# Editing a minibinder against a Vibrionaceae DUF7683 protein

How does a small helical protein hold a surface that mixes acidic side chains, exposed backbone and aromatic rings? Polar groups need new partners when they lose their water, while rings need a close nonpolar fit. This site on a DUF7683 domain-containing protein from Vibrionaceae posed both problems.

Target sequence: MKVVVEAFDKESELLVFEIEIEKLHLDKIKQIAGLTEDDMNFLLSGAGGFDLSADQVKEIEMATSKAIYRLDCDFQLGTGA

Starting binder sequence: SEEERRRRAKAIFRERAAEKGASEEMTEKLWEKMLEIVEENPRIQVRQKGQVPNFVDYLIELVRSQ

In silico complex, binder last:
């Protein structure tokens, strides 16, 4: 199970892409997303995801050096296989 | 529709809870707890059907830890 940033098209609400977050970044991602330890346990359980603001996505881009943000998408921190 | 999605999610939830050995009474309590968690934590999203069984497992562990 891996931690991902999930991008959902605002219009269709369908998942259009996801970006894997490497384990070395997880502590920073937790900080950026404002997640408690309980929130991280929920996330890692695979039970659901957490909405991310545009600002949080942009901070994640800087921390991971990955292009993620798109104006036409909503984003969540989630998990994948 | 939202009503249909909720009905399907509850059916998946009930099936997983039964697999884990929960009574019908316990299953209803776990479902109400799931709704409470989602309502109290607006950032939490359960957008994929595969997440529902994991939520059941999470709730069972949460109850056991109390």
């Amino acid at each position: 199970m891996k931690v991902v940033v999930e991008a959902f098209d605002k219009e269709s609400e369908l998942l259009v892409f996801e970006i894997e977050i490497e384990k070395l970044h997880l502590d920073k991602i937790k900080q950026i997303a404002g997640l408690t330890e309980d929130d991280m346990n929920f996330l890692l359980s695979g039970a659901g995801g957490f909405d991310l603001s545009a600002d949080q996505v942009k901070e994640i881009e800087m921390a991971t050096s990955k292009a993620i943000y798109r104006l036409d998408c909503d984003f969540q921190l989630g998990t994948g296989a | 529709s939202e009503e249909e999605r909720r009905r399907r999610a509850k059916a998946i939830f009930r099936e997983r809870a039964a697999e884990k050995g929960a009574s019908e009474e316990m299953t209803e309590k776990l479902w109400e707890k799931m709704l409470e968690i989602v309502e109290e934590n607006p950032r939490i999203q359960v957008r994929q059907k595969g997440q529902v069984p994991n939520f059941v497992d999470y709730l069972i562990e949460l109850v056991r830890s109390q």

In the starting model, a binder loop ran alongside target Gly49 to Asp51, pairing backbone with backbone, while the binder's third helix rested against target Phe42 and Ser45 to Gly48. All structures and binding effects here were computed, not measured, and may be mistaken. Each candidate was built on and compared with the best design so far, called the template.

## R7A and Q48R

Binder Arg7, in the first helix, had no lasting target contact, while loop residue Gln48 hydrogen-bonded to target Glu6. Together, the edits were predicted to boost binding, and both entered the template. Arg48 formed salt bridges with target Glu6 and Glu18. A long, positive side chain plausibly suited these acids, although its effect was not separated from that of R7A.

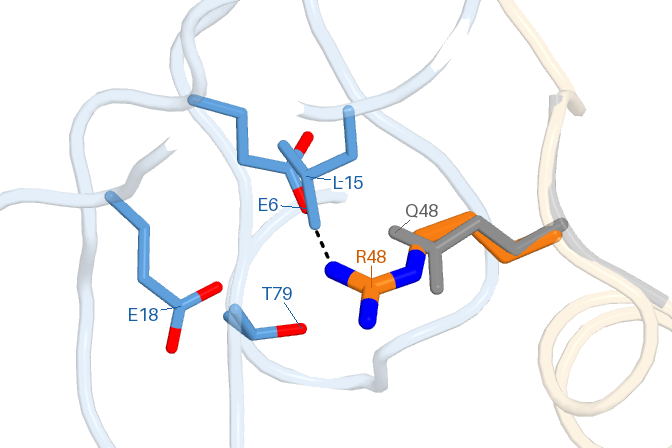
Q48R near target Glu6, Leu15, Glu18 and Thr79, with the old side chain gray, the new one orange and target residues blue. Only one of the repeated predictions is pictured each time, with dashes for its possible hydrogen bonds; a bond that most other predictions lack is treated as absent in the text.

## R43N and Q45S

In the binder loop, Arg43 hydrogen-bonded to the backbone of target Ala33 and Asp51. Binder Gln45 paired with target Gly49 through the backbone, hydrogen-bonded to Asp51 and lay against Asp51 and Gln76. This candidate was predicted to diminish binding sharply and was dropped. It could not be placed reliably on the target, perhaps because both side chains lost reach.

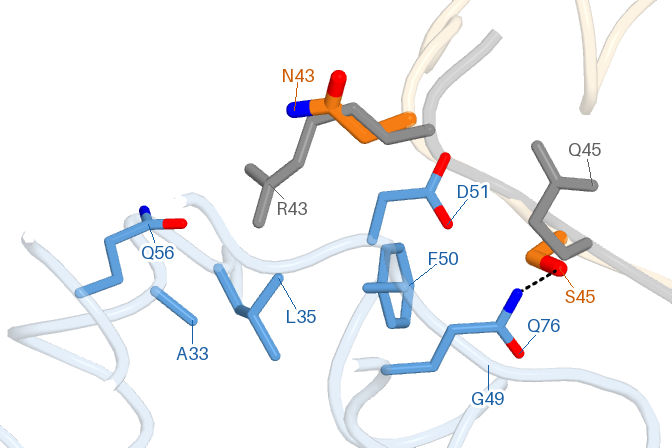
R43N and Q45S with target Ala33, Gly49, Asp51 and Gln76.

## R43Q and F55Y

Arg43, the binder's link to target Ala33 and Asp51, changed along with third-helix Phe55, which touched target Phe42 and Ala47. The prediction was greatly diminished binding, so the template stood. No dependable complex emerged. Glutamine lacks arginine's charge, and tyrosine brings a hydroxyl to a nonpolar contact; either could have been costly.

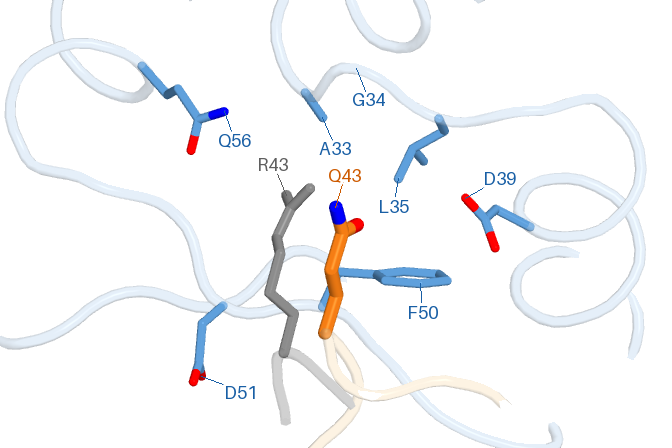
R43Q beside target Ala33, Gly34 and Asp51.

## Q51N and N54V

On the binder's third helix, Gln51 rested against target Ala47 and Gly48, and Asn54 hydrogen-bonded to the backbone of target Gly46. Replacing both was predicted to diminish binding severely, and neither edit stayed. The binder's position became uncertain. Valine's side chain cannot hydrogen-bond, and the shorter Asn51 may have fitted the target loop less closely.

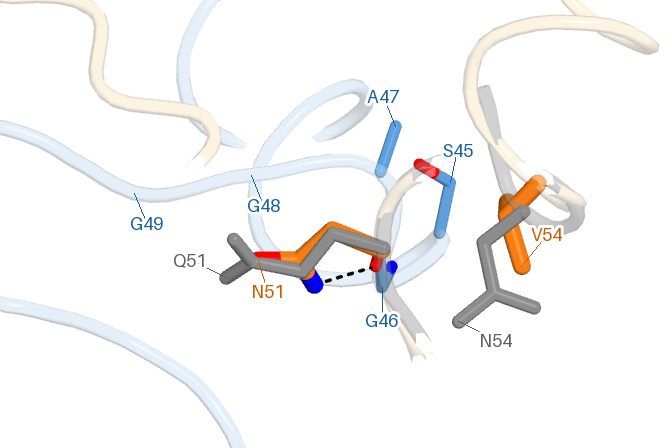
Q51N and N54V along target Ser45 to Gly49.

## I44T and F55M

Binder Ile44 nestled against target Phe42 and Phe50 from the loop, and binder Phe55 also met Phe42. The pair was rejected, being predicted to diminish binding greatly. Without a trustworthy arrangement to inspect, one can only infer that polar threonine, flexible methionine or both loosened this hydrophobic cluster.

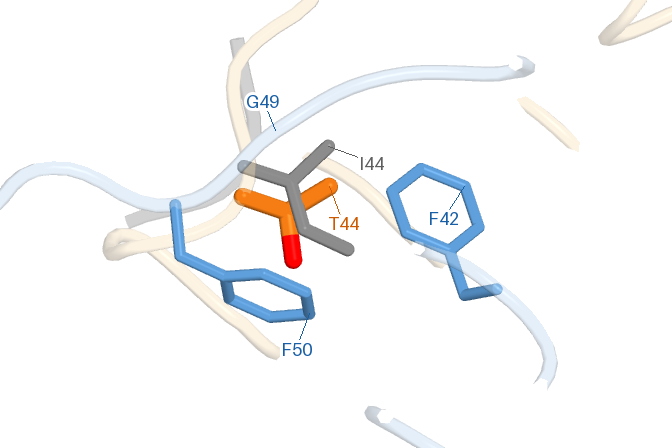
I44T with target Phe42, Gly49 and Phe50.

## Q51T and F55V

Binder Gln51 and Phe55 both touched target Ala47, and respectively Gly48 and Phe42. Predicted binding diminished steeply, leaving the template unchanged. The new contacts could not be assigned. Threonine and valine are short and branch near the backbone, so they may have left gaps or destabilized the helix.

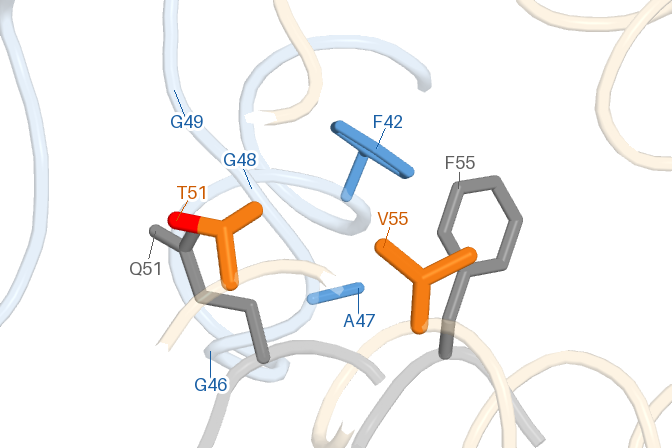
Q51T and F55V near target Phe42, Ala47 and Gly48.

## R43N and I44L

These binder neighbors had different jobs: Arg43 held target backbone, and Ile44 contacted target Phe42 and Phe50. The edits were predicted to diminish binding heavily and were discarded. No convincing bound structure resulted. Leucine preserves hydrophobicity while changing shape, but the simultaneous loss of arginine left its own effect unknown.

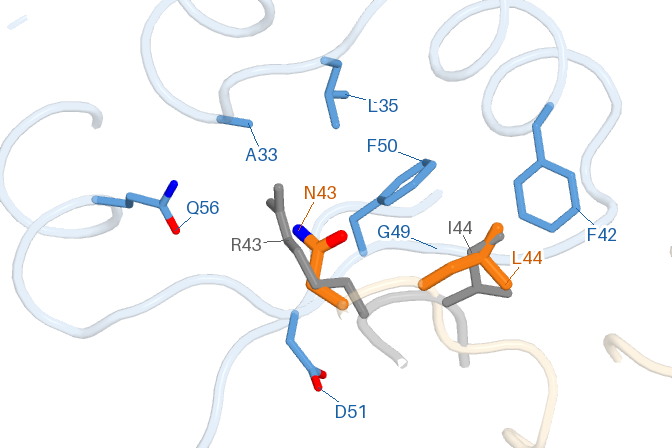
R43N and I44L with target Ala33, Phe42, Phe50 and Asp51.

## A22V, V38L and Q45S

Binder Ala22, in a loop, and Val38, in the second helix, made no persistent target contact. Gln45 engaged target Gly49, Asp51 and Gln76. This combination was predicted to boost binding and became the template.

Ser45 kept the backbone bond to target Gly49 and hydrogen-bonded to Gln76, giving up Asp51. Binder Arg48 also settled against target Glu6 and Phe8. Val22 and Leu38 gained no regular partners on the target, so any contribution from them was probably indirect. The contacts did not reveal which edit mattered.

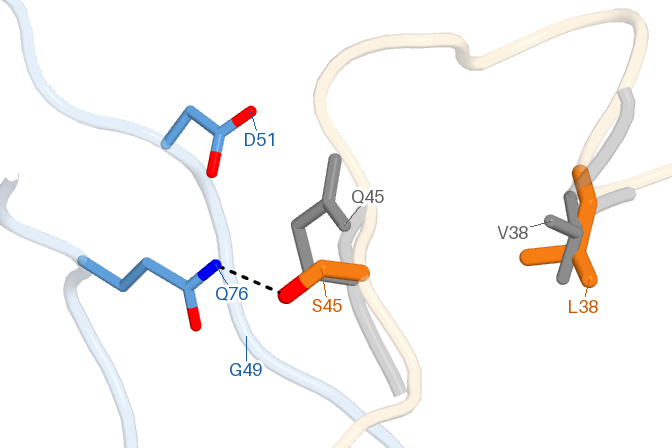
Q45S and V38L, shown with target Gly49, Asp51 and Gln76.

## E15A and S45K

Glu15, in the binder's first helix, had no stable target partner, while binder Ser45 bonded to target Gly49 and Gln76. A boost in binding was predicted, and both edits were carried forward.

Lys45 retained the Gly49 backbone bond, lay along target Asp51 and Gln76, and formed a salt bridge with Asp51. Elsewhere, binder Arg5 gained a salt bridge to target Glu13 and Arg47 leaned on target Gln76, while Arg48 lost contact with target Phe8. Both edits made the binder more positive, which probably suited this acidic site.

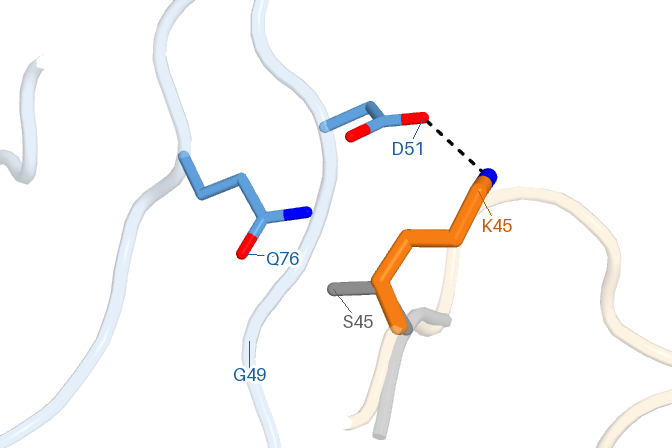
S45K beside target Gly49, Asp51 and Gln76.

## K45T and R47M

Binder Lys45 was salt-bridged to target Asp51. Its loop neighbor Arg47 touched target Phe8 and Gln76 and hydrogen-bonded to the Glu13 backbone. These edits were predicted to diminish binding markedly and were not kept. The binding geometry was unresolved, but losing positive charge at both positions offered a plausible reason.

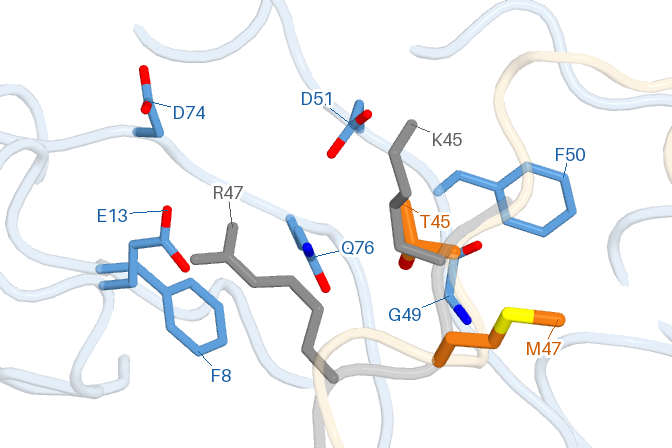
K45T and R47M with target Phe8, Glu13, Asp51 and Gln76.

## R43N and K45S

Binder Arg43 and Lys45 converged on target Asp51, at its backbone and its charged side chain respectively. Much diminished binding was predicted, and the template was retained.

The backbone pairing with target Gly49 and Asp51 survived, and Ser45 bonded to target Gln76. Gone were the lysine's salt bridge and the arginine's side-chain bonds to Ala33 and Asp51. Backbone pairing apparently could not make up for those side chains.

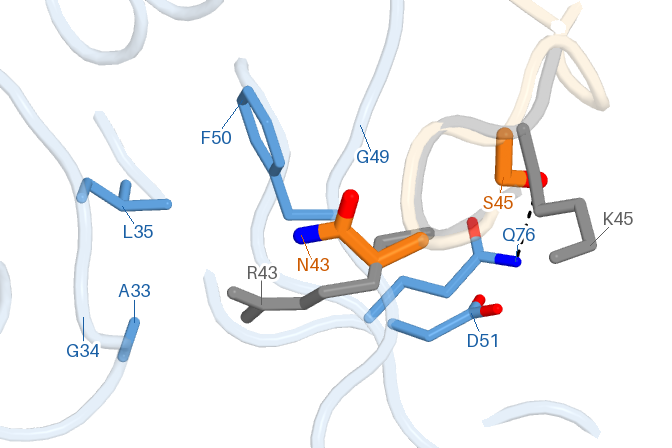
R43N and K45S near target Ala33, Gly49, Asp51 and Gln76.

## I44V, R48E and F55V

Binder Ile44 and Phe55 shared target Phe42, while Arg48 bridged target Glu6 and Glu18 and bonded to the Thr79 backbone. Predicted to diminish binding drastically, this candidate was set aside. It had no well-defined placement. Glu48 would probably repel the target's acids, and the valines offered less hydrophobic surface.

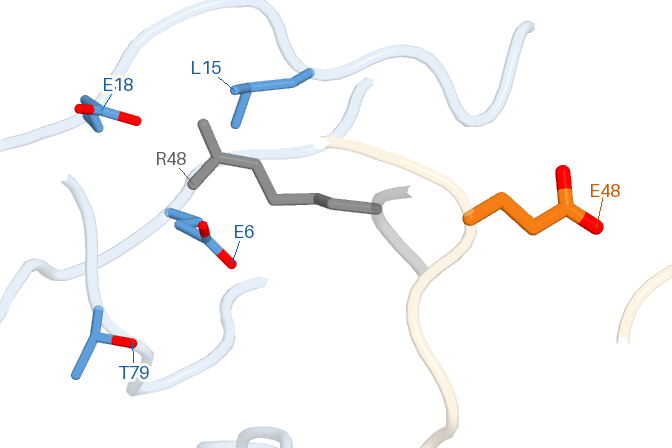
R48E with target Glu6, Leu15, Glu18 and Thr79.

## Q51H and F55Y

Binder Gln51 lay over target Ala47 and Gly48, beside the contact of Phe55 with target Phe42. The substitutions were predicted to diminish binding strongly and went no further. The modelled complex was too uncertain to interpret. A rigid histidine ring or an added hydroxyl may have fitted poorly against the target.

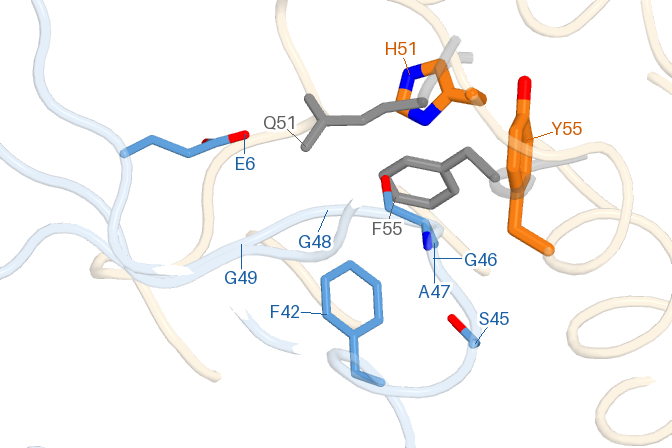
Q51H and F55Y near target Phe42, Ala47 and Gly48.

## K45S and R48L

Binder Lys45 paired with target Asp51, and Arg48 with target Glu6 and Glu18. Here predicted binding diminished greatly, so both original residues stayed.

Ser45 bonded to target Gly49 and Gln76, but Leu48 found no lasting partner. Binder Arg47 left target Glu13 and Gln76 for a salt bridge with Glu6, and binder Arg5 lost Glu13 too. Binder Tyr58 picked up target Ala47. This rearrangement apparently fell short of replacing the lost charge pairs.

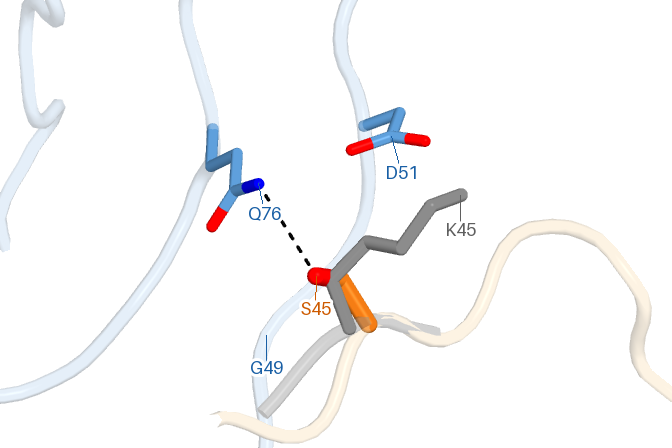
K45S with target Gly49, Asp51 and Gln76.

## R47E and F55W

Binder Arg47 contacted target Phe8, Glu13 and Gln76, and Phe55 sat against target Phe42 and Ala47. The candidate was predicted to diminish binding by a wide margin and was rejected. No reliable fit was found. Charge reversal near target acids and crowding by the larger tryptophan were both reasonable suspects.

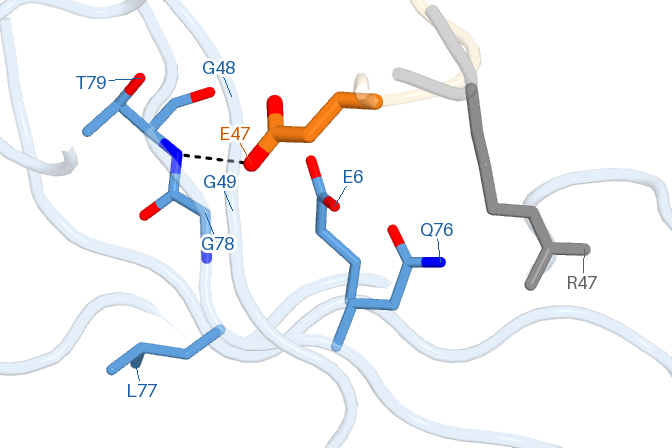
R47E near target Glu6, Gly49, Gln76 and Thr79.

## R43K and V46M

Binder Arg43 bonded to the backbone of target Ala33 and Asp51, whereas loop residue Val46 only grazed target Ala47. The template survived, as the edits were predicted to diminish binding sharply. Their contacts remained undetermined. Lysine keeps the charge but lacks arginine's broad, flat array of hydrogen-bond donors; alternatively, the longer methionine may have disturbed the loop.

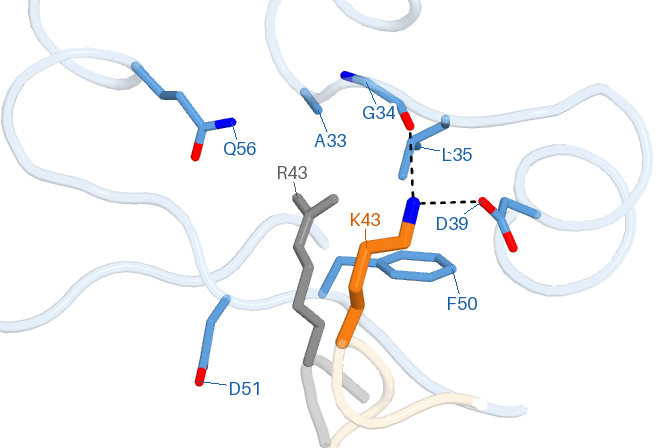
R43K beside target Ala33, Gly34 and Asp51.

## R43N, K45S and E61A

Binder Arg43 and Lys45 both held target Asp51, while third-helix Glu61 had no consistent target contact. This set was predicted to diminish binding severely and was not adopted.

Asn43 and Ser45 preserved the backbone pairing, and Ser45 reached target Gln76. Ala61 stayed clear of the interface, and binder Tyr58 lost its contact with the target's Ser45. Removing a negative charge elsewhere evidently did not offset losing well-placed positive ones.

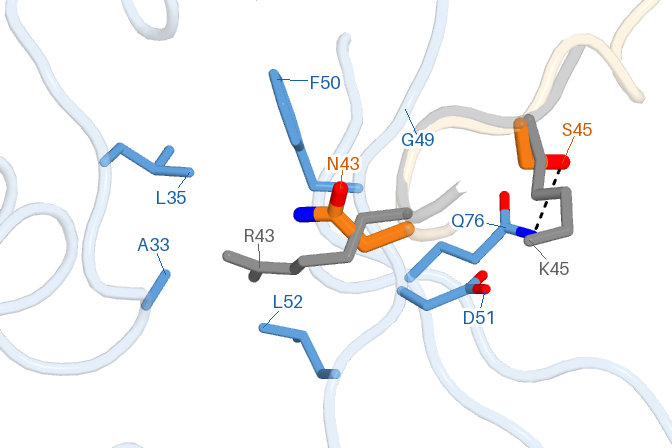
R43N and K45S with target Ala33, Gly49, Asp51 and Gln76.

## R43N, R47Y and R48H

These binder arginines spanned the site: Arg43 at target Ala33 and Asp51, Arg47 at Phe8, Glu13 and Gln76, and Arg48 at Glu6, Glu18 and Thr79. Exchanging them was predicted to diminish binding greatly, and the template held. No credible bound orientation remained, probably because the loop lost much of its charge and hydrogen-bonding capacity.

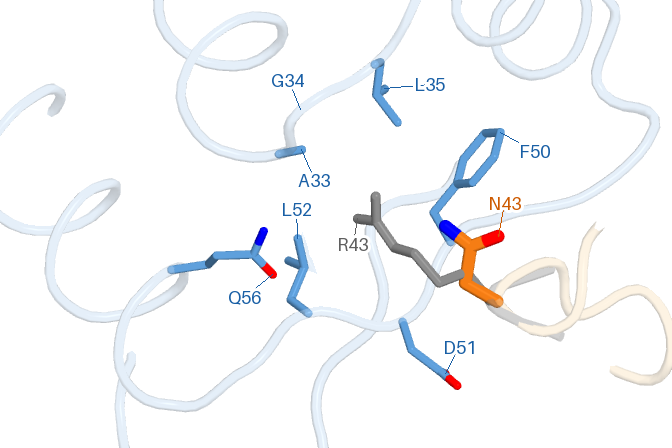
R43N near target Ala33, Leu35 and Asp51.

## The best design and what the predictions favor

The best design was the template reached with E15A and S45K. It carried R7A, E15A, A22V, V38L, Q45K and Q48R, which together were predicted to boost binding greatly over the start, with a confidently modelled interface.

Final binder sequence: SEEERRARAKAIFRARAAEKGVSEEMTEKLWEKMLEILEENPRIKVRRKGQVPNFVDYLIELVRSQ

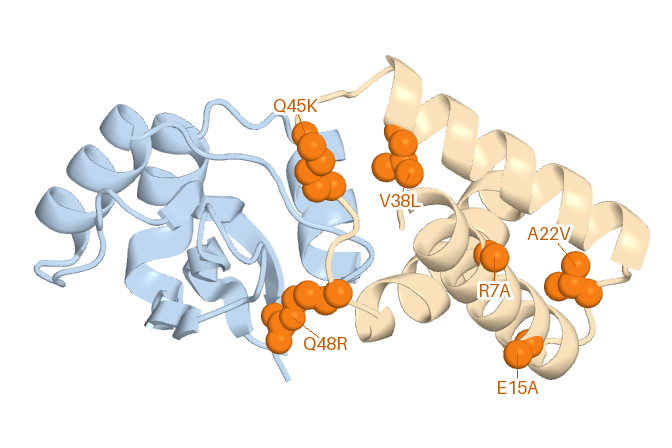
The final complex, with the target pale blue, the binder pale orange and side chains that differ from the start as orange spheres.

The predictions favor a positively charged binder loop whose backbone pairs with target Gly49 and Asp51. Its preferred side chains are arginine at 43 for the Ala33 and Asp51 backbone, arginine at 47 for Phe8, Glu13 and Gln76, and arginine at 48 for Glu6 and Glu18. Position 45 accommodated glutamine and serine, but lysine added a salt bridge to Asp51. Outside the loop, binder Arg5 complemented target Glu13.

They also favor keeping hydrophobic Ile44 and aromatic Phe55 around target Phe42, alongside the unedited Tyr58, with the amides of binder Gln51 and Asn54 against the target's glycine-rich loop. Every candidate that altered binder position 43, 44, 47, 51, 54 or 55 fared far worse, though edits always came in groups, so no position was shown to be individually essential. On these predictions, the things to avoid are removing or reversing the loop's positive charges, shortening its reach to the target backbone, and reshaping the hydrophobic contact with Phe42.